The target is dTDP-4-dehydrorhamnose 3,5-epimerase from Cyanobacteriota.

Target sequence: MVIQAVATPLAGLVELRSTAFTDGRGSFLNAFRLEEMHAWWGHRAVHQINVSRTERVGAIRGLHGQQGPTPEAKLVRCLRGRVFDVAVDVRPGSSTRGQWRSLELTPEAGNAWLIPEGVLHGFQVLEAGSELLYVHSAPYRPGDQVGVVWNDPELAIAWPLPALDLSQRDQQLPLLAAL

Starting minibinder: MIEVEFKIHENNGKKRGRLLIKDGDFRYSLIFTPNNKIDVYVLDEKTGKVKSLEMDGEKTTIEELAKDPEFYAKYYLEKLKNGEYKEVIFSYLD

Every structure and binding outcome described here is a computational prediction, not a measurement.

## Candidate 1: Arg27Phe

Arg27, on the binder's third strand, rests against target Pro162. How does Arg27Phe affect binding?

Predicted binding improves greatly, and this candidate becomes the incumbent. Phe27 covers target Leu161 as well as Pro162, and binder Asn11 gains contacts with target Leu155. An aromatic ring probably suits this nonpolar patch better than a charged group.

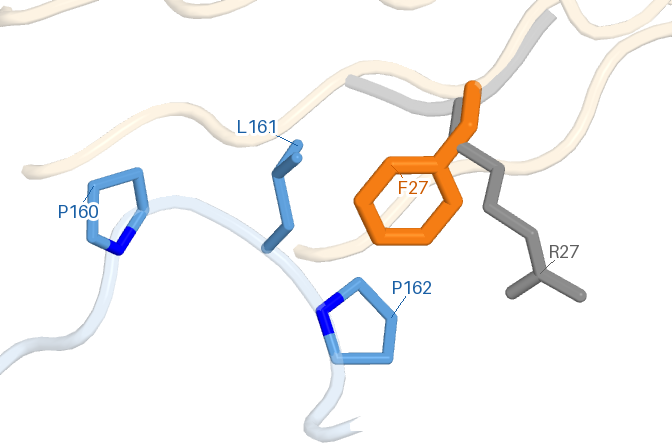
Arg27Phe beside target Pro160, Leu161 and Pro162, with the old side chain gray, the new one orange and target residues blue. Only one of the repeated predictions is pictured each time, with dashes for its possible hydrogen bonds; the text follows the consensus of the predictions, so the two can differ.

## Candidate 2: Ser29Val

Binder Ser29, on the same strand, hydrogen-bonds to the backbone of target Pro160. Does Ser29Val outperform the incumbent?

No, it is predicted to underperform badly. The binder cannot be placed reliably, so its new contacts are unknown. Valine lacks serine's hydroxyl, and losing that bond is a plausible cause.

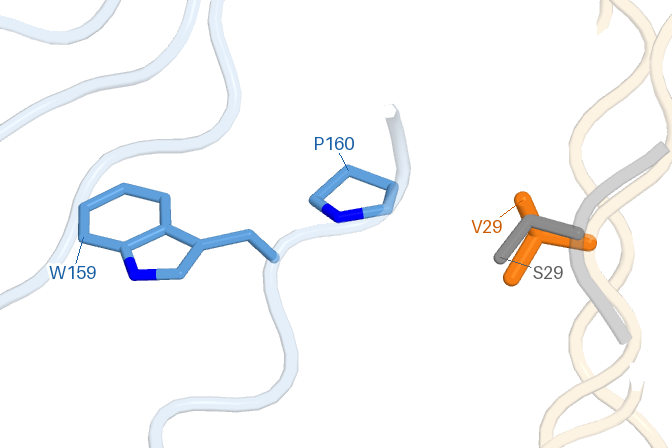
Ser29Val with target Trp159 and Pro160.

## Candidate 3: Ser29Tyr and Ile31Leu

Beside Ser29 and its bond to target Pro160, binder Ile31 lies against target Ala158. Does binding rise after Ser29Tyr with Ile31Leu?

No, predicted binding falls steeply, again without a trustworthy pose. Tyrosine may be too long to put its hydroxyl where serine's sits, although the leucine could share the blame.

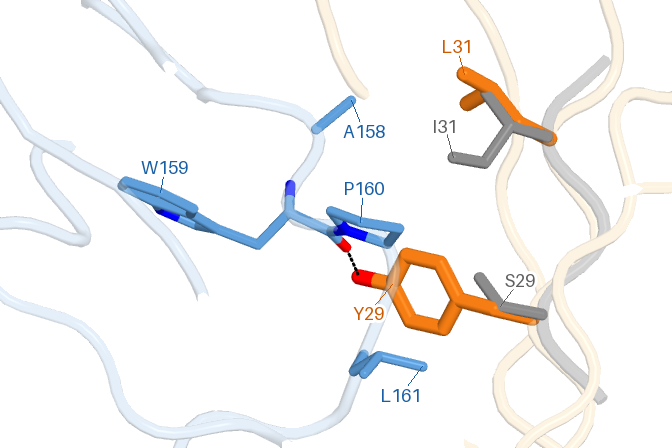
Ser29Tyr and Ile31Leu with target Ala158 through Leu161.

## Candidate 4: Gly48Gln

Gly48, on the binder's fifth strand, only grazes target Val57. How does Gly48Gln compare with the incumbent in affinity?

Its predicted affinity is higher, and the mutation is kept. Gln48 also just brushes Val57, so contacts do not explain the gain. Replacing a flexible glycine may steady the strand.

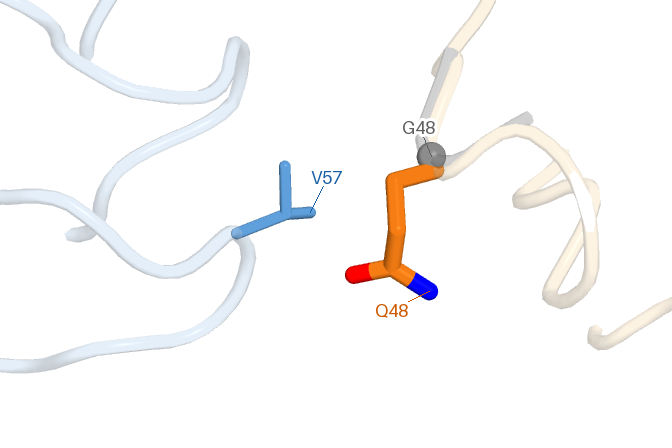
Gly48Gln near target Val57.

## Candidate 5: Val50Pro

Binder Val50, also on the fifth strand, touches target Leu126 and hydrogen-bonds through its backbone to target Arg82. What does Val50Pro do to binding?

Modelled binding suffers severely. Pro50 keeps the Leu126 contact but loses the Arg82 bond, and binder Asn11 trades its bonds to the target backbone for a link to target Trp100. Proline, with its constrained backbone and no amide hydrogen, probably distorts the strand.

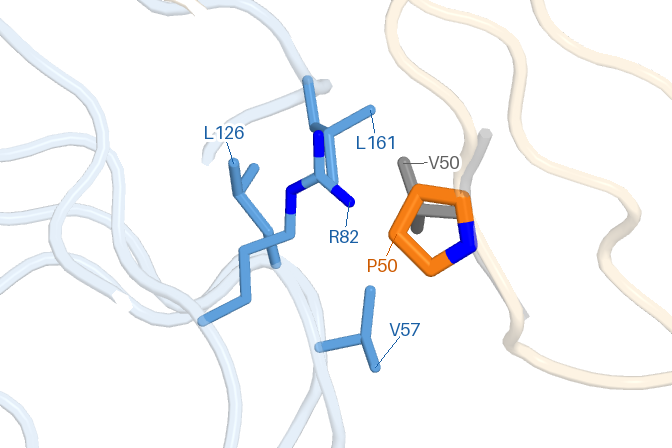
Val50Pro among target Val57, Arg82, Leu126 and Leu161.

## Candidate 6: Asn11Val

Asn11, on the binder's first strand, hydrogen-bonds to the target backbone at Gly98, Glu154 and Leu155, and leans on Trp100 and Leu155. Does Asn11Val beat the incumbent?

No, it underperforms in the prediction. Val11 retains only the Trp100 contact, binder Asn12 shifts its bond from target Gln99 to Arg101, and binder Ser29 loses its bond to target Pro160. The site seems to need asparagine's polar amide.

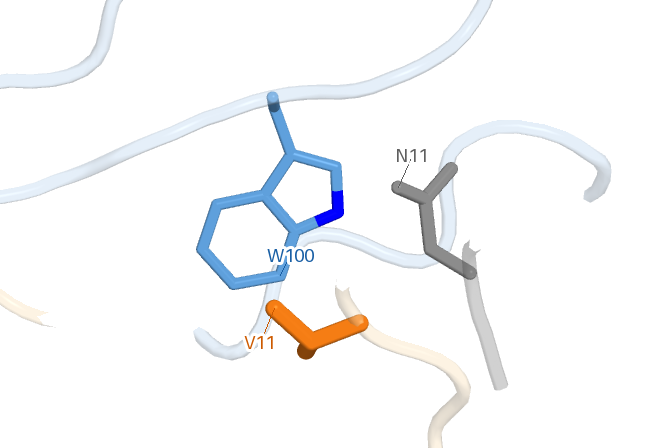
Asn11Val beside target Trp100, with the old binder laid onto the new pose.

## Candidate 7: Arg18Gln

Arg18, on the binder's second strand, hydrogen-bonds to the backbone of target Trp159. Does binding rise after Arg18Gln?

Yes, computed binding rises, making this the incumbent. Gln18 preserves the bond, although binder His9 loses one to the backbone of target Ala156. No added contact explains the gain; a shorter, neutral side chain may simply cost less to immobilize and remove from water.

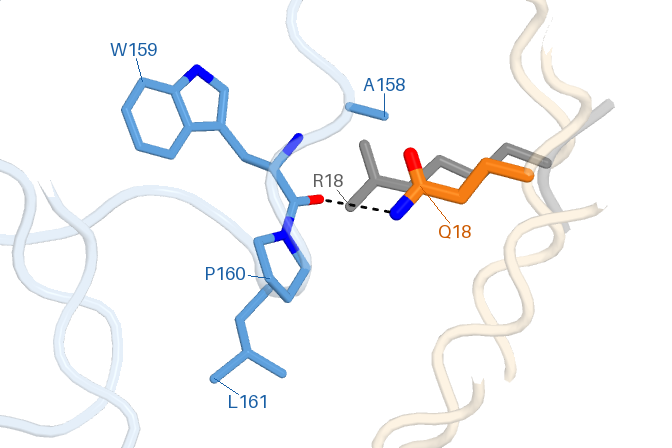
Arg18Gln with target Ala158 through Leu161.

## Candidate 8: Asn12Ser

Asn12, in a binder loop, touches and hydrogen-bonds to target Gln99. Where does Asn12Ser stand against the incumbent in affinity?

The two match closely in predicted affinity, so Asn12 stays. Serine still touches Gln99 without the bond, suggesting that this bond contributes little.

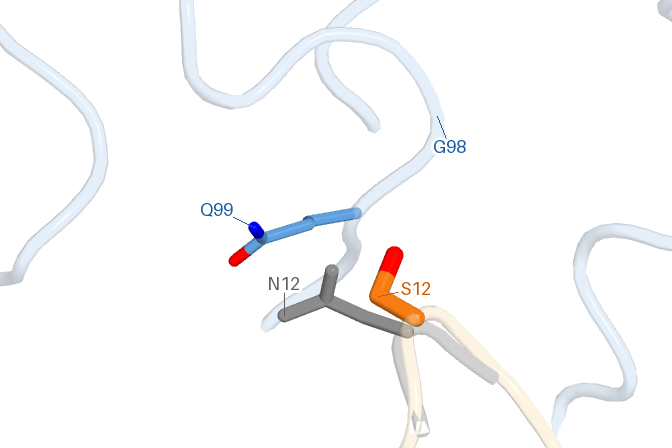
Asn12Ser near target Gly98 and Gln99.

## Candidate 9: Asn11Tyr

Binder Asn11 still bridges the backbones of target Gly98, Glu154 and Leu155, next to Trp100. What is the effect of Asn11Tyr?

Predicted binding suffers greatly. Tyr11 lies against target Trp100 and Arg101 with none of those bonds, and binder Asn12 leaves target Gln99 for Arg101. As with valine, packing apparently cannot replace the small amide's hydrogen bonds.

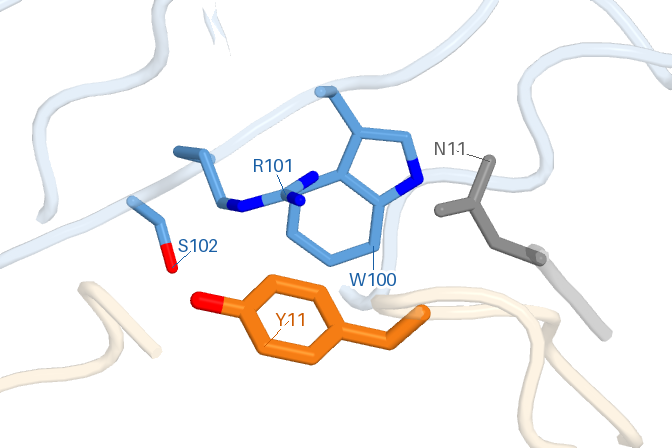
Asn11Tyr with target Trp100, Arg101 and Ser102, the old binder overlaid on the new pose.

## Candidate 10: Phe90Trp

Phe90, on the binder's sixth strand, rests on target Glu104 and pairs with it backbone to backbone. Does Phe90Trp outperform the incumbent?

No, they are predicted to perform alike, and the mutation is dropped. Trp90 keeps these contacts and adds a side-chain hydrogen bond to Glu104, which may do little more than replace a bond to water.

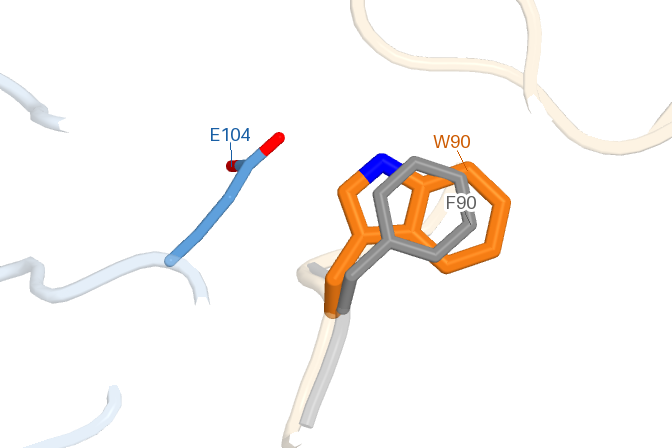
Phe90Trp beside target Glu104.

## Candidate 11: Leu93Phe

Leu93, near the binder's C-terminus, shares a backbone hydrogen bond with target Ser102 in the incumbent. Does Leu93Phe raise binding?

No, modelled binding stays flat, and leucine remains. Phe93 meets target Leu103, but the Ser102 bond disappears, as does one between binder Ser91 and target Glu15. The gain and losses may cancel.

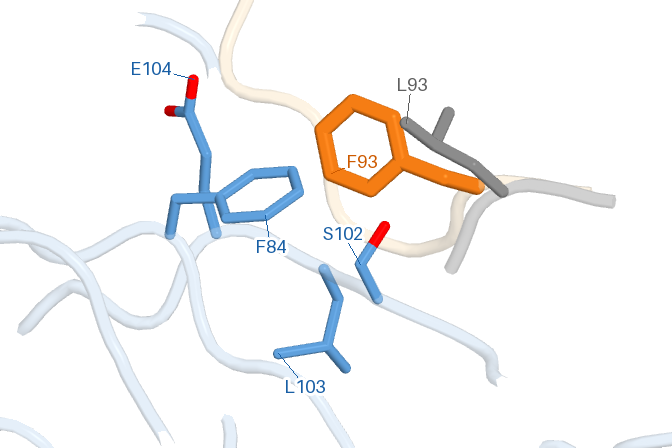
Leu93Phe with target Phe84, Ser102, Leu103 and Glu104.

## Candidate 12: Ile89Val

Ile89, in a binder loop, skims target Glu104, Thr106, Glu108 and Ala109. How does Ile89Val compare in affinity?

It is expected to match the incumbent closely and is not kept. Val89 lightly touches only Glu104. Such marginal contacts probably leave little to lose by trimming a carbon.

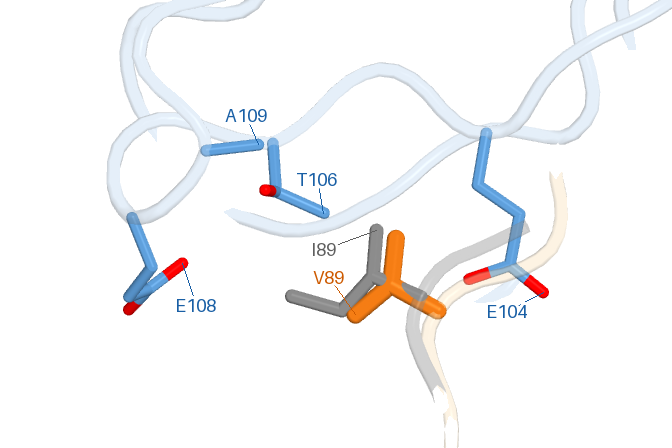
Ile89Val near target Glu104, Thr106, Glu108 and Ala109.

## Candidate 13: Phe27Arg and Phe90Pro

Binder Phe27 covers target Leu161 and Pro162, while binder Phe90 pairs with target Glu104. How do Phe27Arg and Phe90Pro together affect binding?

Predicted binding is essentially unaltered, and the incumbent stands. Arg27 moves to target Leu164, and Pro90 loses the backbone pairing. Binder Leu20 and Leu43 gain contacts with target Pro162 and Val57, respectively. These might compensate, but the contacts do not really explain why undoing a large earlier gain costs nothing here.

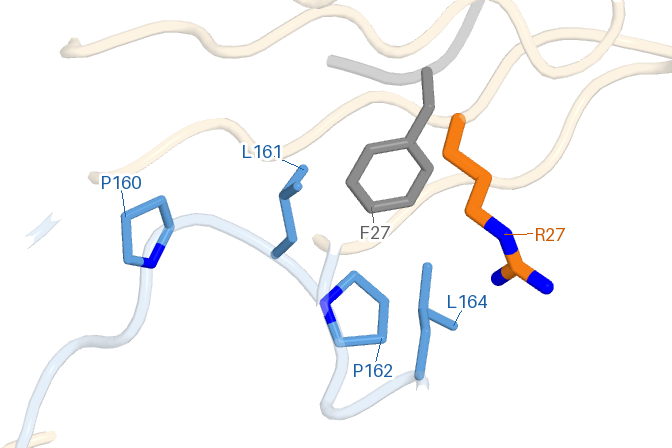
Phe27Arg with target Pro160, Leu161, Pro162 and Leu164.

## Candidate 14: Phe90His and Tyr92Phe

On the binder's sixth strand, Phe90 pairs with target Glu104 and Tyr92 touches target Thr8. Does Phe90His with Tyr92Phe outperform the incumbent?

Yes, it is predicted to, and both mutations are carried forward. His90 keeps the pairing and adds backbone and side-chain bonds to Glu104. Phe92 lies against target Trp100 and Arg101 and pairs with the backbone of Ser102, while binder Ser91 meets target Leu103. The strand probably sits more snugly along the target's, though neither mutation can be credited alone.

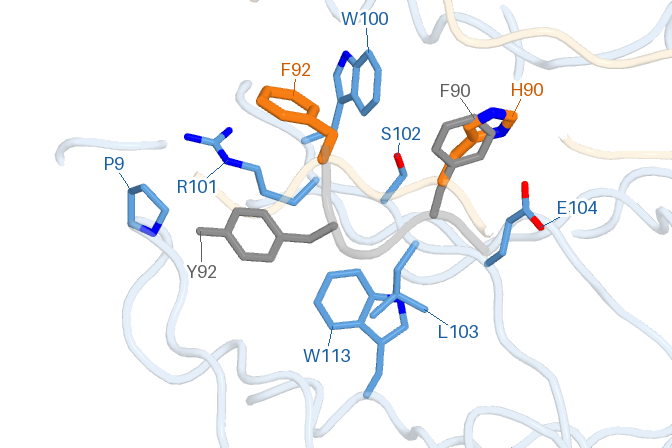
Phe90His and Tyr92Phe with target Pro9, Trp100 through Glu104, and Trp113.

## Candidate 15: His90Asn

Binder His90 engages target Glu104 through both backbone and side chain. Does binding rise after His90Asn?

No, computed binding falls, so histidine stays. Asn90 makes no lasting target contact, and binder Ile89 and Ser91 lose their packing against target Glu104 and Leu103. A ring may help seat this strand, although proline's tolerance alongside Phe27Arg suggests that context matters.

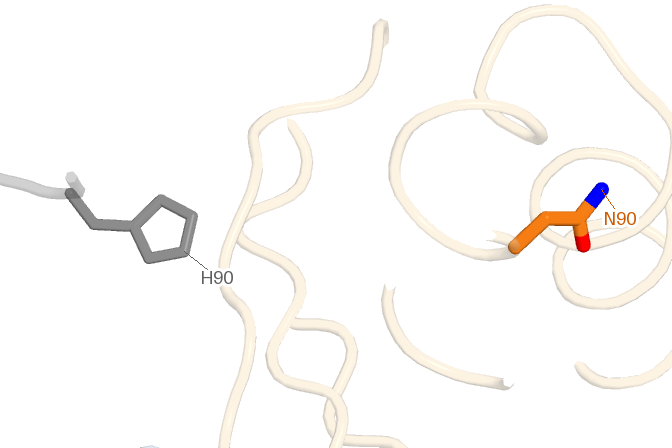
His90Asn with the old binder laid onto the new pose and no target residue near enough to draw.

## What the predictions favor

The best design is candidate 14, predicted to bind far better than the start. It carries Arg18Gln, Arg27Phe, Gly48Gln, Phe90His and Tyr92Phe.

Final sequence: MIEVEFKIHENNGKKRGQLLIKDGDFFYSLIFTPNNKIDVYVLDEKTQKVKSLEMDGEKTTIEELAKDPEFYAKYYLEKLKNGEYKEVIHSFLD

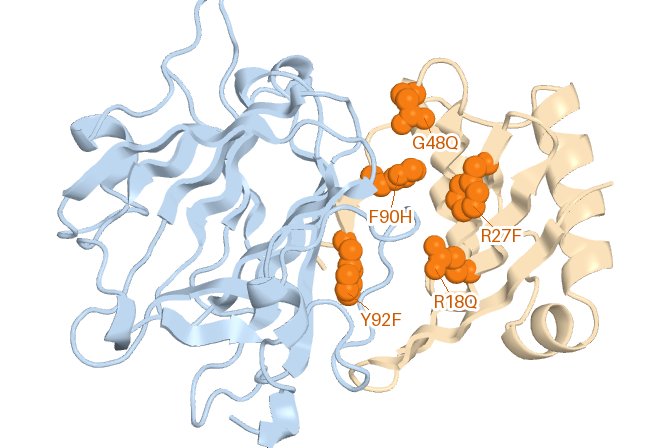
The final complex, with the target pale blue, the binder pale orange and side chains that differ from the start as orange spheres.

The predictions favor neutral polar side chains that hydrogen-bond to the target's backbone: asparagine at binder position 11, glutamine at 18 and serine at 29. They favor phenylalanine at 27, over target Leu161 and Pro162, though arginine is tolerated there alongside Pro90. Glutamine is preferred to glycine at binder position 48 despite scant contact. Binder His90 and Phe92 together suit the target strand from Trp100 to Glu104, while the mutations tried at binder positions 12, 89 and 93 make little difference.

The predictions argue against valine or tyrosine at binder position 11, valine and possibly tyrosine at 29, and proline at 50, where the binder's backbone bonds to target Arg82.